# Side-chain preferences of a minibinder against acetyl-CoA acetyltransferase

A phenylalanine on one strand of *Corynebacterium* acetyl-CoA acetyltransferase marks the site examined here. Other aromatic residues and two glycines lie around it, with charged side chains nearby.

Target sequence: MNTSTITRTHTTHTTFTSTLGTTTQPTHSPQPCTRSEESDPFFERFGQQLPRGLREEAQGMSWQEFIGTYGRIDTHHIRHLSQEKIGLGTFRFEADIDGTHREIVATGPINACTNLLSDMGRRIEILNFHQYRVFEGTVTFIRATNNRETCWAVGFGPSQELSAASVMSAASCRLYG

Starting minibinder, 63 residues: SALAFAAFLVYVFYDEEEVEALSEEEFEAFVREFLRIYRANGGDEDDEEEVEDYLRRRYGRPR

Predicted starting complex, target first:
Amino acid sequence: MNTSTITRTHTTHTTFTSTLGTTTQPTHSPQPCTRSEESDPFFERFGQQLPRGLREEAQGMSWQEFIGTYGRIDTHHIRHLSQEKIGLGTFRFEADIDGTHREIVATGPINACTNLLSDMGRRIEILNFHQYRVFEGTVTFIRATNNRETCWAVGFGPSQELSAASVMSAASCRLYG
Amino acid sequence: SALAFAAFLVYVFYDEEEVEALSEEEFEAFVREFLRIYRANGGDEDDEEEVEDYLRRRYGRPR
Repeated sequence: MNTSTITRTHTTHTTFTSTLGTTTQPTHSPQPCTRSEESDPFFERFGQQLPRGLREEAQGMSWQEFIGTYGRIDTHHIRHLSQEKIGLGTFRFEADIDGTHREIVATGPINACTNLLSDMGRRIEILNFHQYRVFEGTVTFIRATNNRETCWAVGFGPSQELSAASVMSAASCRLYG
Repeated sequence: SALAFAAFLVYVFYDEEEVEALSEEEFEAFVREFLRIYRANGGDEDDEEEVEDYLRRRYGRPR
């Protein structure tokens, strides 16, 4: 099965895959990708590979399919996450979720988000966490479970904590609807 | 900056040629949806007017 030989030579993670930065699209006609590399939608758009488990799952998806699958947030959207240090390693976090202001004490942004969601009946355990700075944004991928289902999710934000809030909101939607 | 993050999000969520081809009604819907995505991804709401002005300049649709 493995056919695709992952040929990585000299990959510079660059905006150089930038044909992306111009414009557009797809040239619109889908061209069959029959070369040696598997079709990784994040690599095609940003020049960086998805985490392995996600890459295997997302192989061959268009970018629009990828975002609509892993990054969709329909409810329980954690917004305006902010933090204030209140002790060593301890912060008070505030967020707005579905129009309601909430606060929680936590050790970091992901911990805050899991606690906030758990208080709303959406317990989530994080299995993998990957976070990258990509151009002017932060991208976070997680693999998460609620002990009935397991999923990947993606989130974007201008900072680490806001990207974390986005990815946790997306994972919550994938696990609980 | 807010405009740099907004530019990144256009790149993440949209194909440039498709946005360029929108009718006026579709462009207005695009602006509303983009601002929703901007807020959803941590954009500062105080900068939304500046972001909207940016989108209109970028795609040639000033108000």

All structures and outcomes described here are computed, and none has been confirmed by experiment.

In the starting model, binder helix 1 lies against that phenylalanine, target Phe156, and reaches target Arg45, Phe46 and the stretch from Val134 to Gly137. Helices 3 and 4 meet a target loop carrying His77 and Arg79. Each variant is made from, and compared with, the best design so far, called the parent.

## 1. F8R

F8R, in helix 1, gives a far poorer predicted binder. Binder Phe8 nestles among target Phe46, Phe156 and residues Val134 to Gly137, whereas the arginine variant cannot be placed reliably. This largely nonpolar pocket probably cannot compensate for burying a charge.

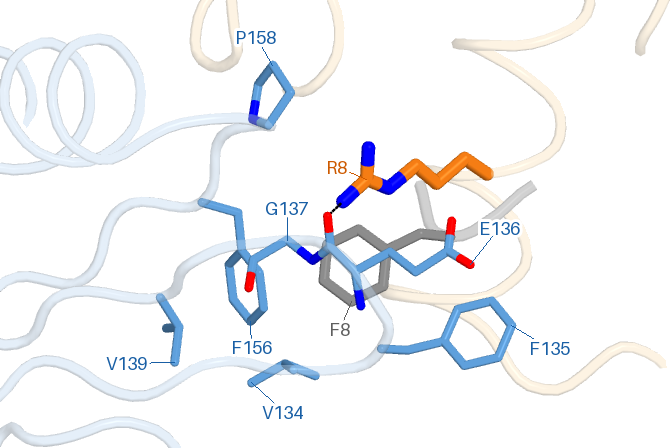
F8R, with the old side chain in gray, the new one in orange and target residues, including Val134, Phe135 and Phe156, in blue. These views use one predicted model apiece and draw its polar contacts as dashes; the text counts only contacts that most of the models share.

## 2. Y11R

Computed binding goes up with Y11R, also in helix 1, and this variant becomes the parent. The tyrosine rests against target Arg45 and Phe46; the arginine leans on Phe135 instead, keeping a backbone hydrogen bond to Arg45. Binder Asn41 also loosens from target Phe156. A flexible chain may fit here more easily than a rigid ring.

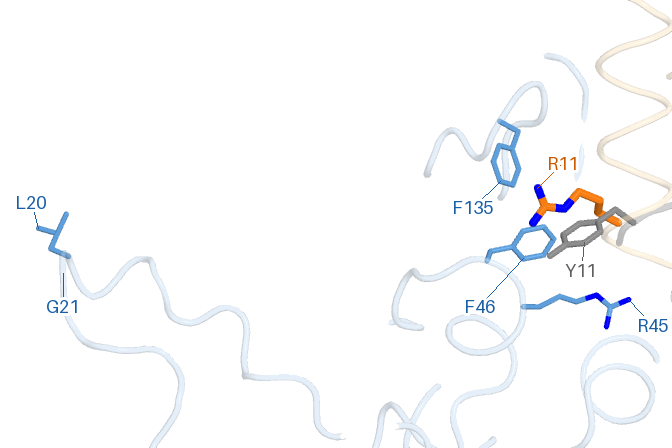
Y11R beside target Arg45, Phe46 and Phe135.

## 3. F5S

F5S is predicted to destabilize the complex severely. In the parent, this helix 1 ring covers target Gly137, Gly157 and Pro158, and with serine no dependable arrangement emerges. Glycines leave backbone exposed for a flat ring to lie on, and serine is presumably too small to cover it.

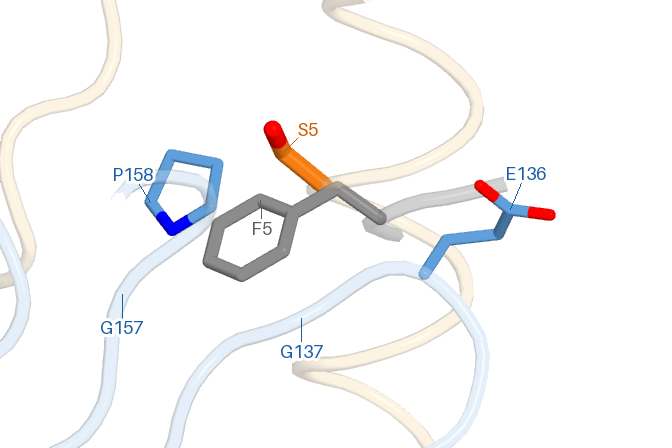
F5S with target Gly137, Gly157 and Pro158.

## 4. Y14F and N41R

Together, Y14F in the loop after helix 1 and N41R in helix 3 are predicted to diminish binding. Binder Phe14 keeps the backbone hydrogen bond to target Arg45 and adds contact with target Phe16. Binder Arg41 hydrogen-bonds to target Ser166, which the asparagine only grazes.

The binder shifts, however, losing the salt bridge from its Asp15 to target Arg45 and some packing by its Phe5 and Phe13. These losses may outweigh the gains, though this variant cannot separate the two substitutions.

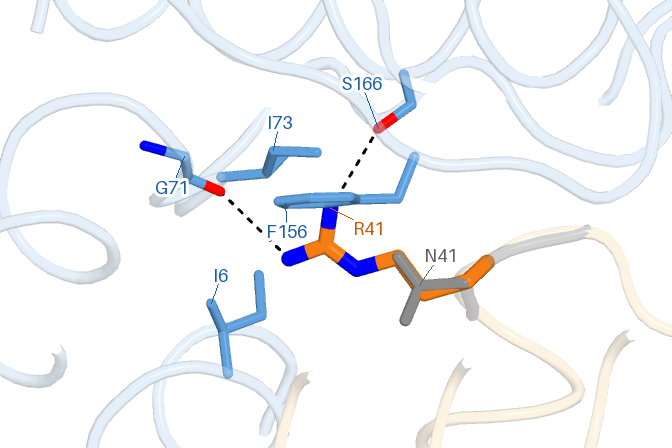
N41R near target Phe156 and Ser166, with the old binder superposed on the new pose.

## 5. A4G

A4G is predicted to boost binding greatly and is carried forward. Binder Ala4, early in helix 1, presses against target Glu136; glycine hardly reaches it, and the binder repositions. Although glycine usually costs helix stability, removing the methyl group may let this helix settle more comfortably against the target.

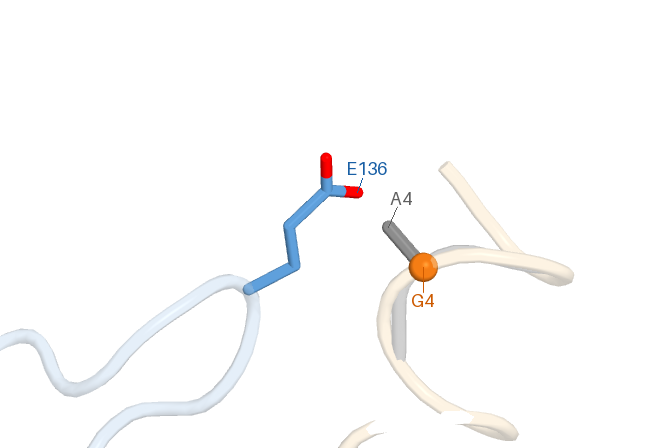
A4G opposite target Glu136, with the old binder overlaid on the new pose.

## 6. A40M

Computed binding is essentially unchanged by A40M in helix 3, so the parent stays. Methionine retains the backbone hydrogen bond to target His77 and adds packing against it as the pose moves. The added contact brings no evident benefit.

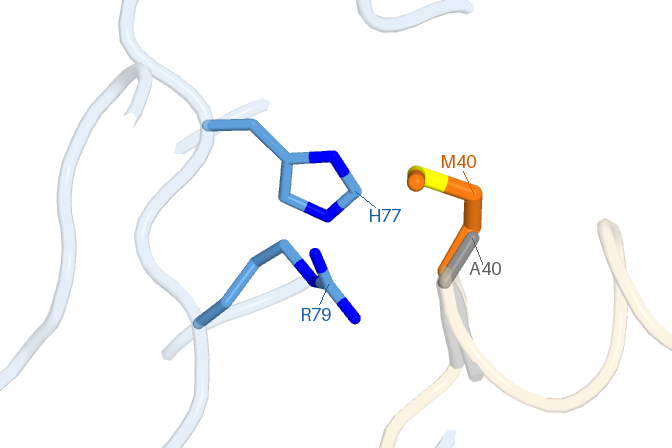
A40M beside target His77 and Arg79.

## 7. E33M

With E33M in helix 3, computed binding goes down sharply. Binder Glu33 has no persistent target partner, and methionine merely brushes target Met1 and Arg8 in an altered pose. These contacts do not explain so large a loss.

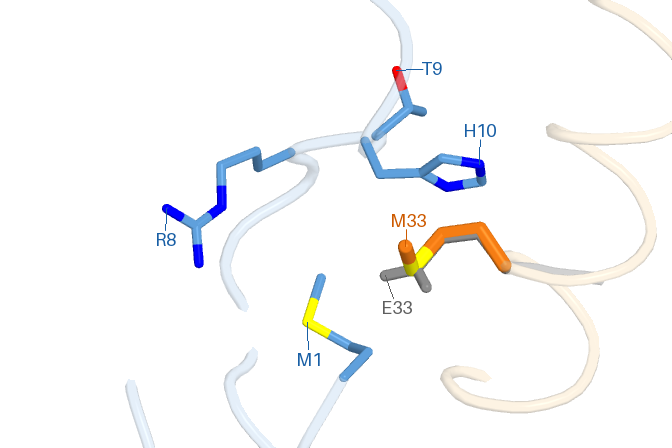
E33M with target Met1 and Arg8, the old binder superposed on the new pose.

## 8. F5H

The F5H variant is a much poorer predicted binder. The parent's packing over target Gly137, Gly157 and Pro158 gives way to an uncertain placement. Histidine is aromatic but smaller and more polar than phenylalanine, which suggests that flatness alone does not satisfy this patch.

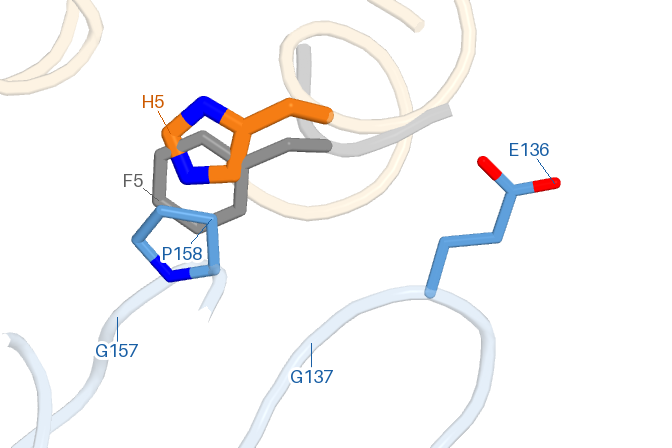
F5H facing target Gly137, Gly157 and Pro158.

## 9. F5Y and R11K

Combining F5Y with R11K is predicted to stabilize the complex, and both enter the parent. Binder Tyr5 preserves the packing over target Gly137, Gly157 and Pro158 and adds a hydrogen bond to the Gly157 backbone. Binder Lys11, like the arginine it replaces, lies against target Phe46 and Phe135 and bonds through its own backbone to Arg45, but it lacks the arginine's bond to the Arg45 backbone.

As the pose adjusts, binder Phe8 gains contact with target Phe135. The tyrosine hydroxyl is a plausible source of the improvement, but neither substitution is tested alone.

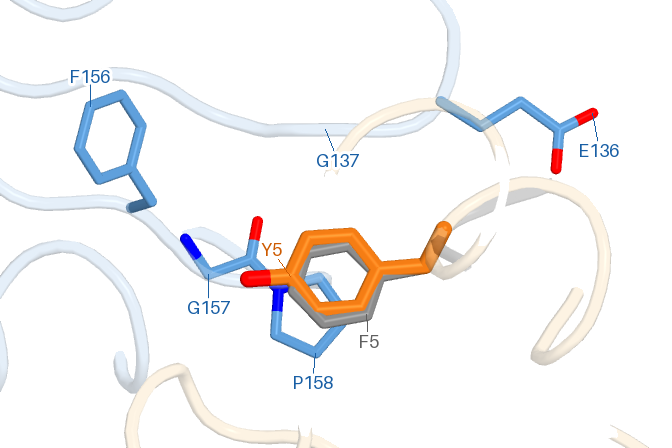
F5Y with target Gly137, Phe156, Gly157 and Pro158.

## 10. A40N

A40N leaves predicted binding about level and is not retained. Like methionine, asparagine adds packing against target His77 while keeping alanine's backbone hydrogen bond. An interaction made mainly through the backbone would account for this indifference to the side chain.

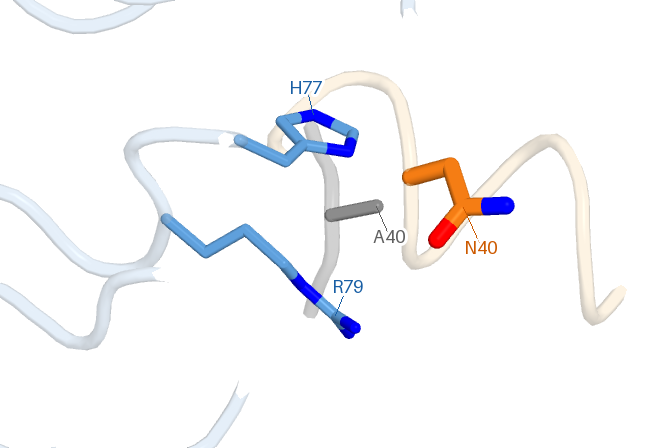
A40N next to target His77 and Arg79.

## 11. K11L

K11L makes no appreciable difference to computed binding, and the parent keeps lysine. Leucine reproduces the packing against target Phe46 and Phe135 and the backbone hydrogen bond to Arg45. The positive charge therefore seems dispensable, with lysine probably contributing through its hydrocarbon stem.

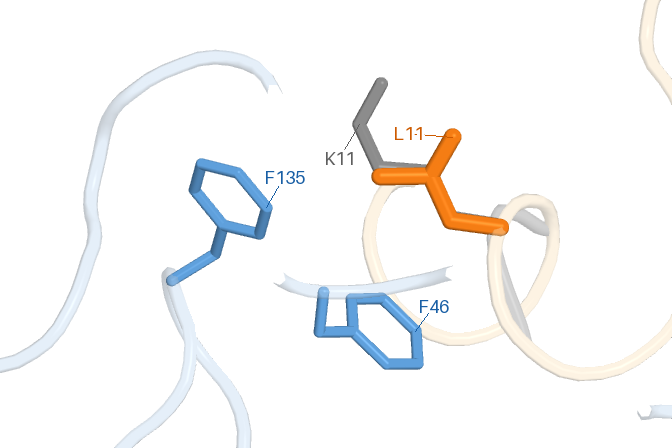
K11L against target Phe46 and Phe135.

## 12. Y5Q

Y5Q is predicted to diminish binding drastically. The tyrosine covers target Gly137, Gly157 and Pro158 and bonds to the Gly157 backbone, while the glutamine variant finds no trustworthy pose. Glutamine can also form hydrogen bonds, but that ability apparently cannot replace a broad ring.

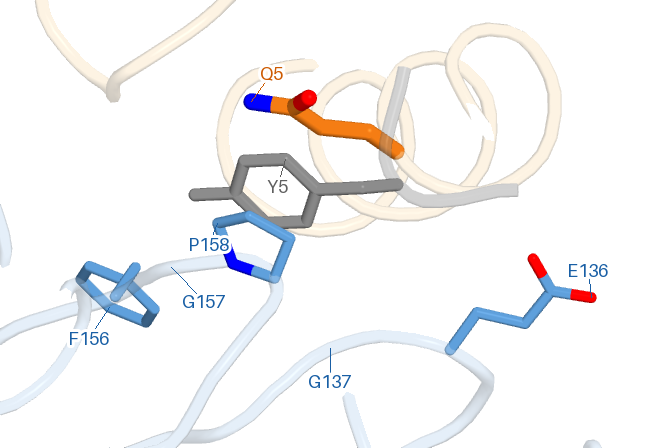
Y5Q near target Gly137, Gly157 and Pro158.

## 13. K11Y

Restoring the original tyrosine through K11Y yields a poorer predicted binder. It keeps lysine's contacts with target Arg45, Phe46 and Phe135 and even adds a hydrogen bond to the Arg45 backbone. The contacts do not account for the decline, but it agrees with variant 2 in favoring a nonaromatic side chain here.

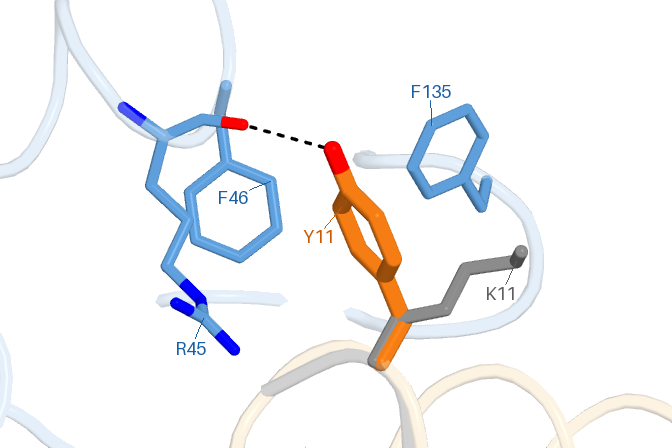
K11Y with target Arg45, Phe46 and Phe135, the old binder overlaid on the new pose.

## 14. N41A

Computed binding goes down with N41A. Binder Asn41 skims target Phe156, Gly157, Pro158 and Ser166, and alanine stays loosely near all but Ser166. Since the variant carrying arginine also fares worse, a medium-sized polar residue may fit best, although such faint contacts are weak evidence.

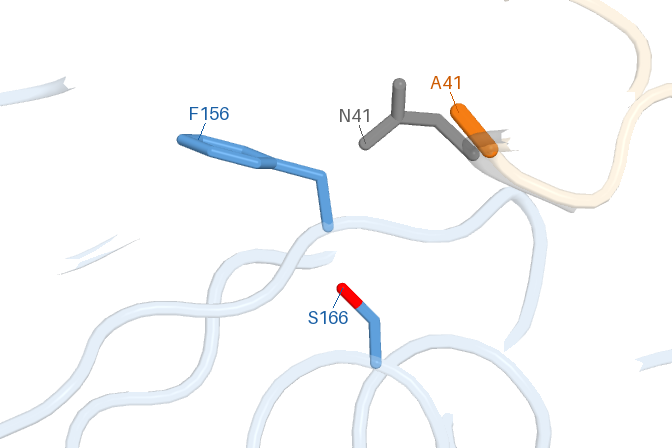
N41A beside target Phe156 and Ser166.

## 15. E45L

E45L, in helix 4, is predicted to destabilize the complex. Binder Glu45 forms a salt bridge with target Arg79, whereas leucine finds no lasting partner. Loss of this charge pair is the likely cause, suggesting that the polar part of the site also contributes.

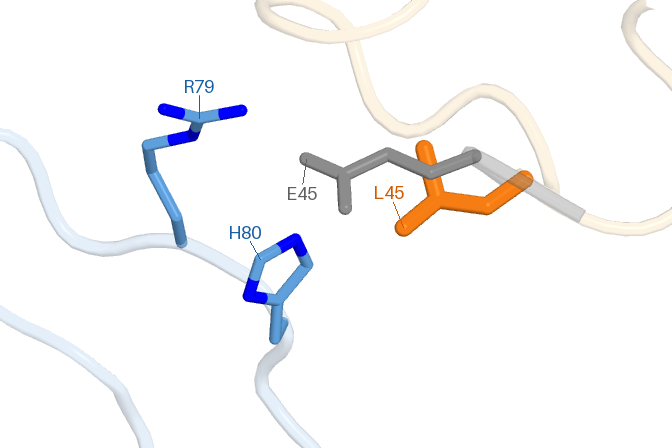
E45L with target Arg79 and His80.

## 16. G4S and K11D

Pairing G4S with K11D produces a far poorer predicted binder. Binder Ser4 presses on target Glu136, which glycine scarcely meets. Binder Asp11 keeps the backbone hydrogen bond to target Arg45 but loses the packing against Phe46 and Phe135.

In the shifted pose, binder Ser1 loses its hydrogen bonds to target Glu136, and binder Phe8 leaves target Val139. New interactions, including a salt bridge from binder Asp15 to target Arg45, do not compensate. Crowding at position 4, a short acidic chain at position 11, or both could be responsible.

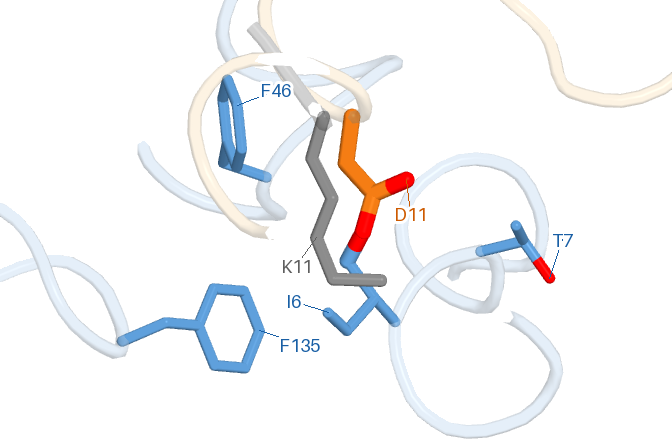
K11D near target Phe46 and Phe135.

## 17. F8Q and E45Q

When F8Q accompanies E45Q, computed binding goes down steeply. The parent seats its Phe8 among target Phe46, Val134, Val139 and Phe156 and pairs its Glu45 with target Arg79; the variant has no reliable placement. Variants 1 and 15 hint that losing the ring costs more, but the effects are not separated here.

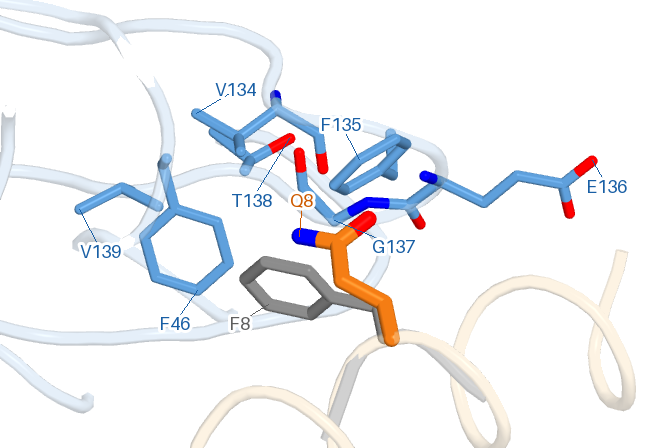
F8Q among target Phe46, Val134, Phe135 and Val139, with the variant superposed on the earlier design's pose.

## 18. Y14F

On its own, Y14F has little effect on predicted binding and is not kept. The backbone hydrogen bond to target Arg45 survives a change in pose, so the hydroxyl appears unnecessary. This points toward N41R as the liability in variant 4, although the parents differ.

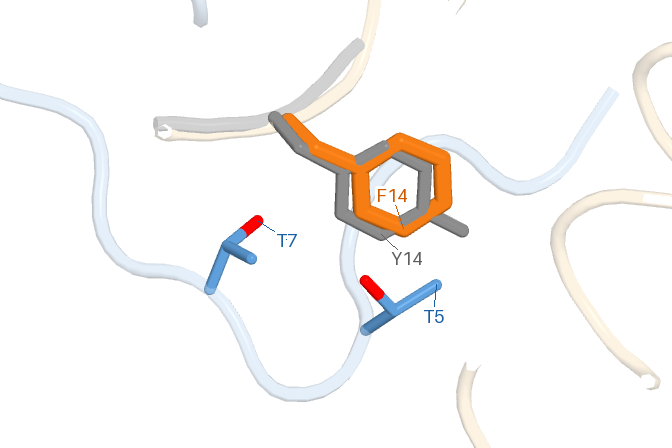
Y14F with target Thr5 and Thr7, the old binder overlaid on the new pose.

## 19. G4R

G4R is predicted to destabilize the complex strongly. Arginine lies against target Glu136, where glycine leaves room, and the binder moves. Despite some new packing elsewhere, binder Ser1 loses its hydrogen bonds to Glu136 and binder Phe8 loses target Val139. The same losses in variant 16 suggest that a side chain at position 4 displaces helix 1.

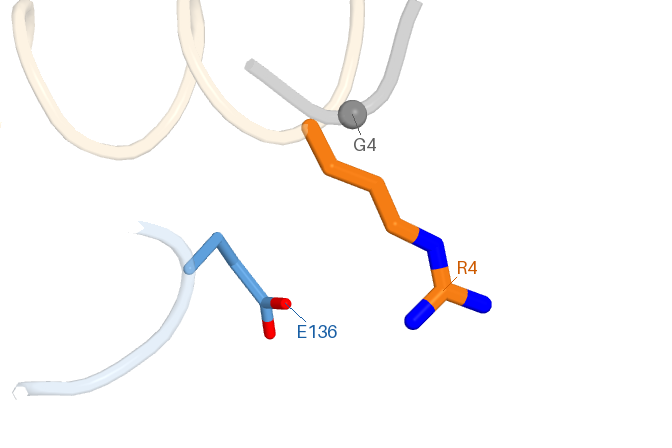
G4R opposite target Glu136.

## The final design and what the target favors

The best design is variant 9, which carries A4G, F5Y and Y11K relative to the start and is a far better predicted binder, with a confidently modelled interface.

Final sequence: SALGYAAFLVKVFYDEEEVEALSEEEFEAFVREFLRIYRANGGDEDDEEEVEDYLRRRYGRPR

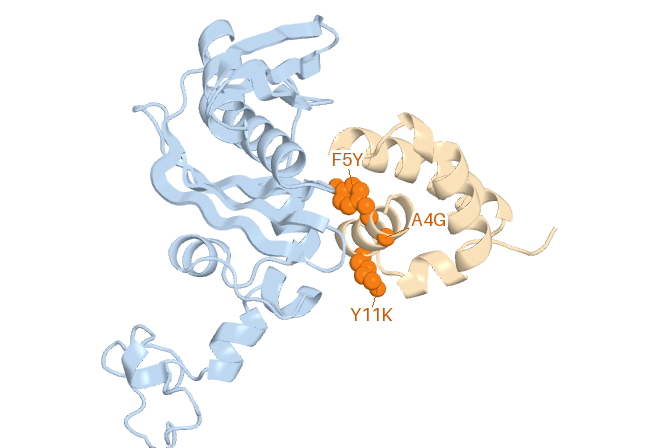
The final complex, with the target in pale blue, the binder in pale orange and side chains that differ from the start as orange spheres.

The predictions favor an interface carried by two aromatic residues on binder helix 1. Position 8 calls for phenylalanine in the pocket lined by target Phe46, Val134, Phe135, Val139 and Phe156. Position 5 calls for tyrosine or phenylalanine over target Gly137, Gly157 and Pro158. Beside them, glycine is preferred at position 4, apparently leaving room for target Glu136, which bonds to binder Ser1. Position 11 accepts lysine, leucine or arginine, each offering an aliphatic stretch to target Phe135.

Farther out, the models favor glutamate at binder position 45, opposite target Arg79, and asparagine at position 41. Binder positions 14 and 40 bond through their backbones and tolerate the single substitutions tried.

The predictions argue against smaller polar or charged replacements for either aromatic anchor, added bulk at position 4, and tyrosine or possibly aspartate at position 11. Methionine at position 33 is also strongly disfavored, for reasons that remain unclear.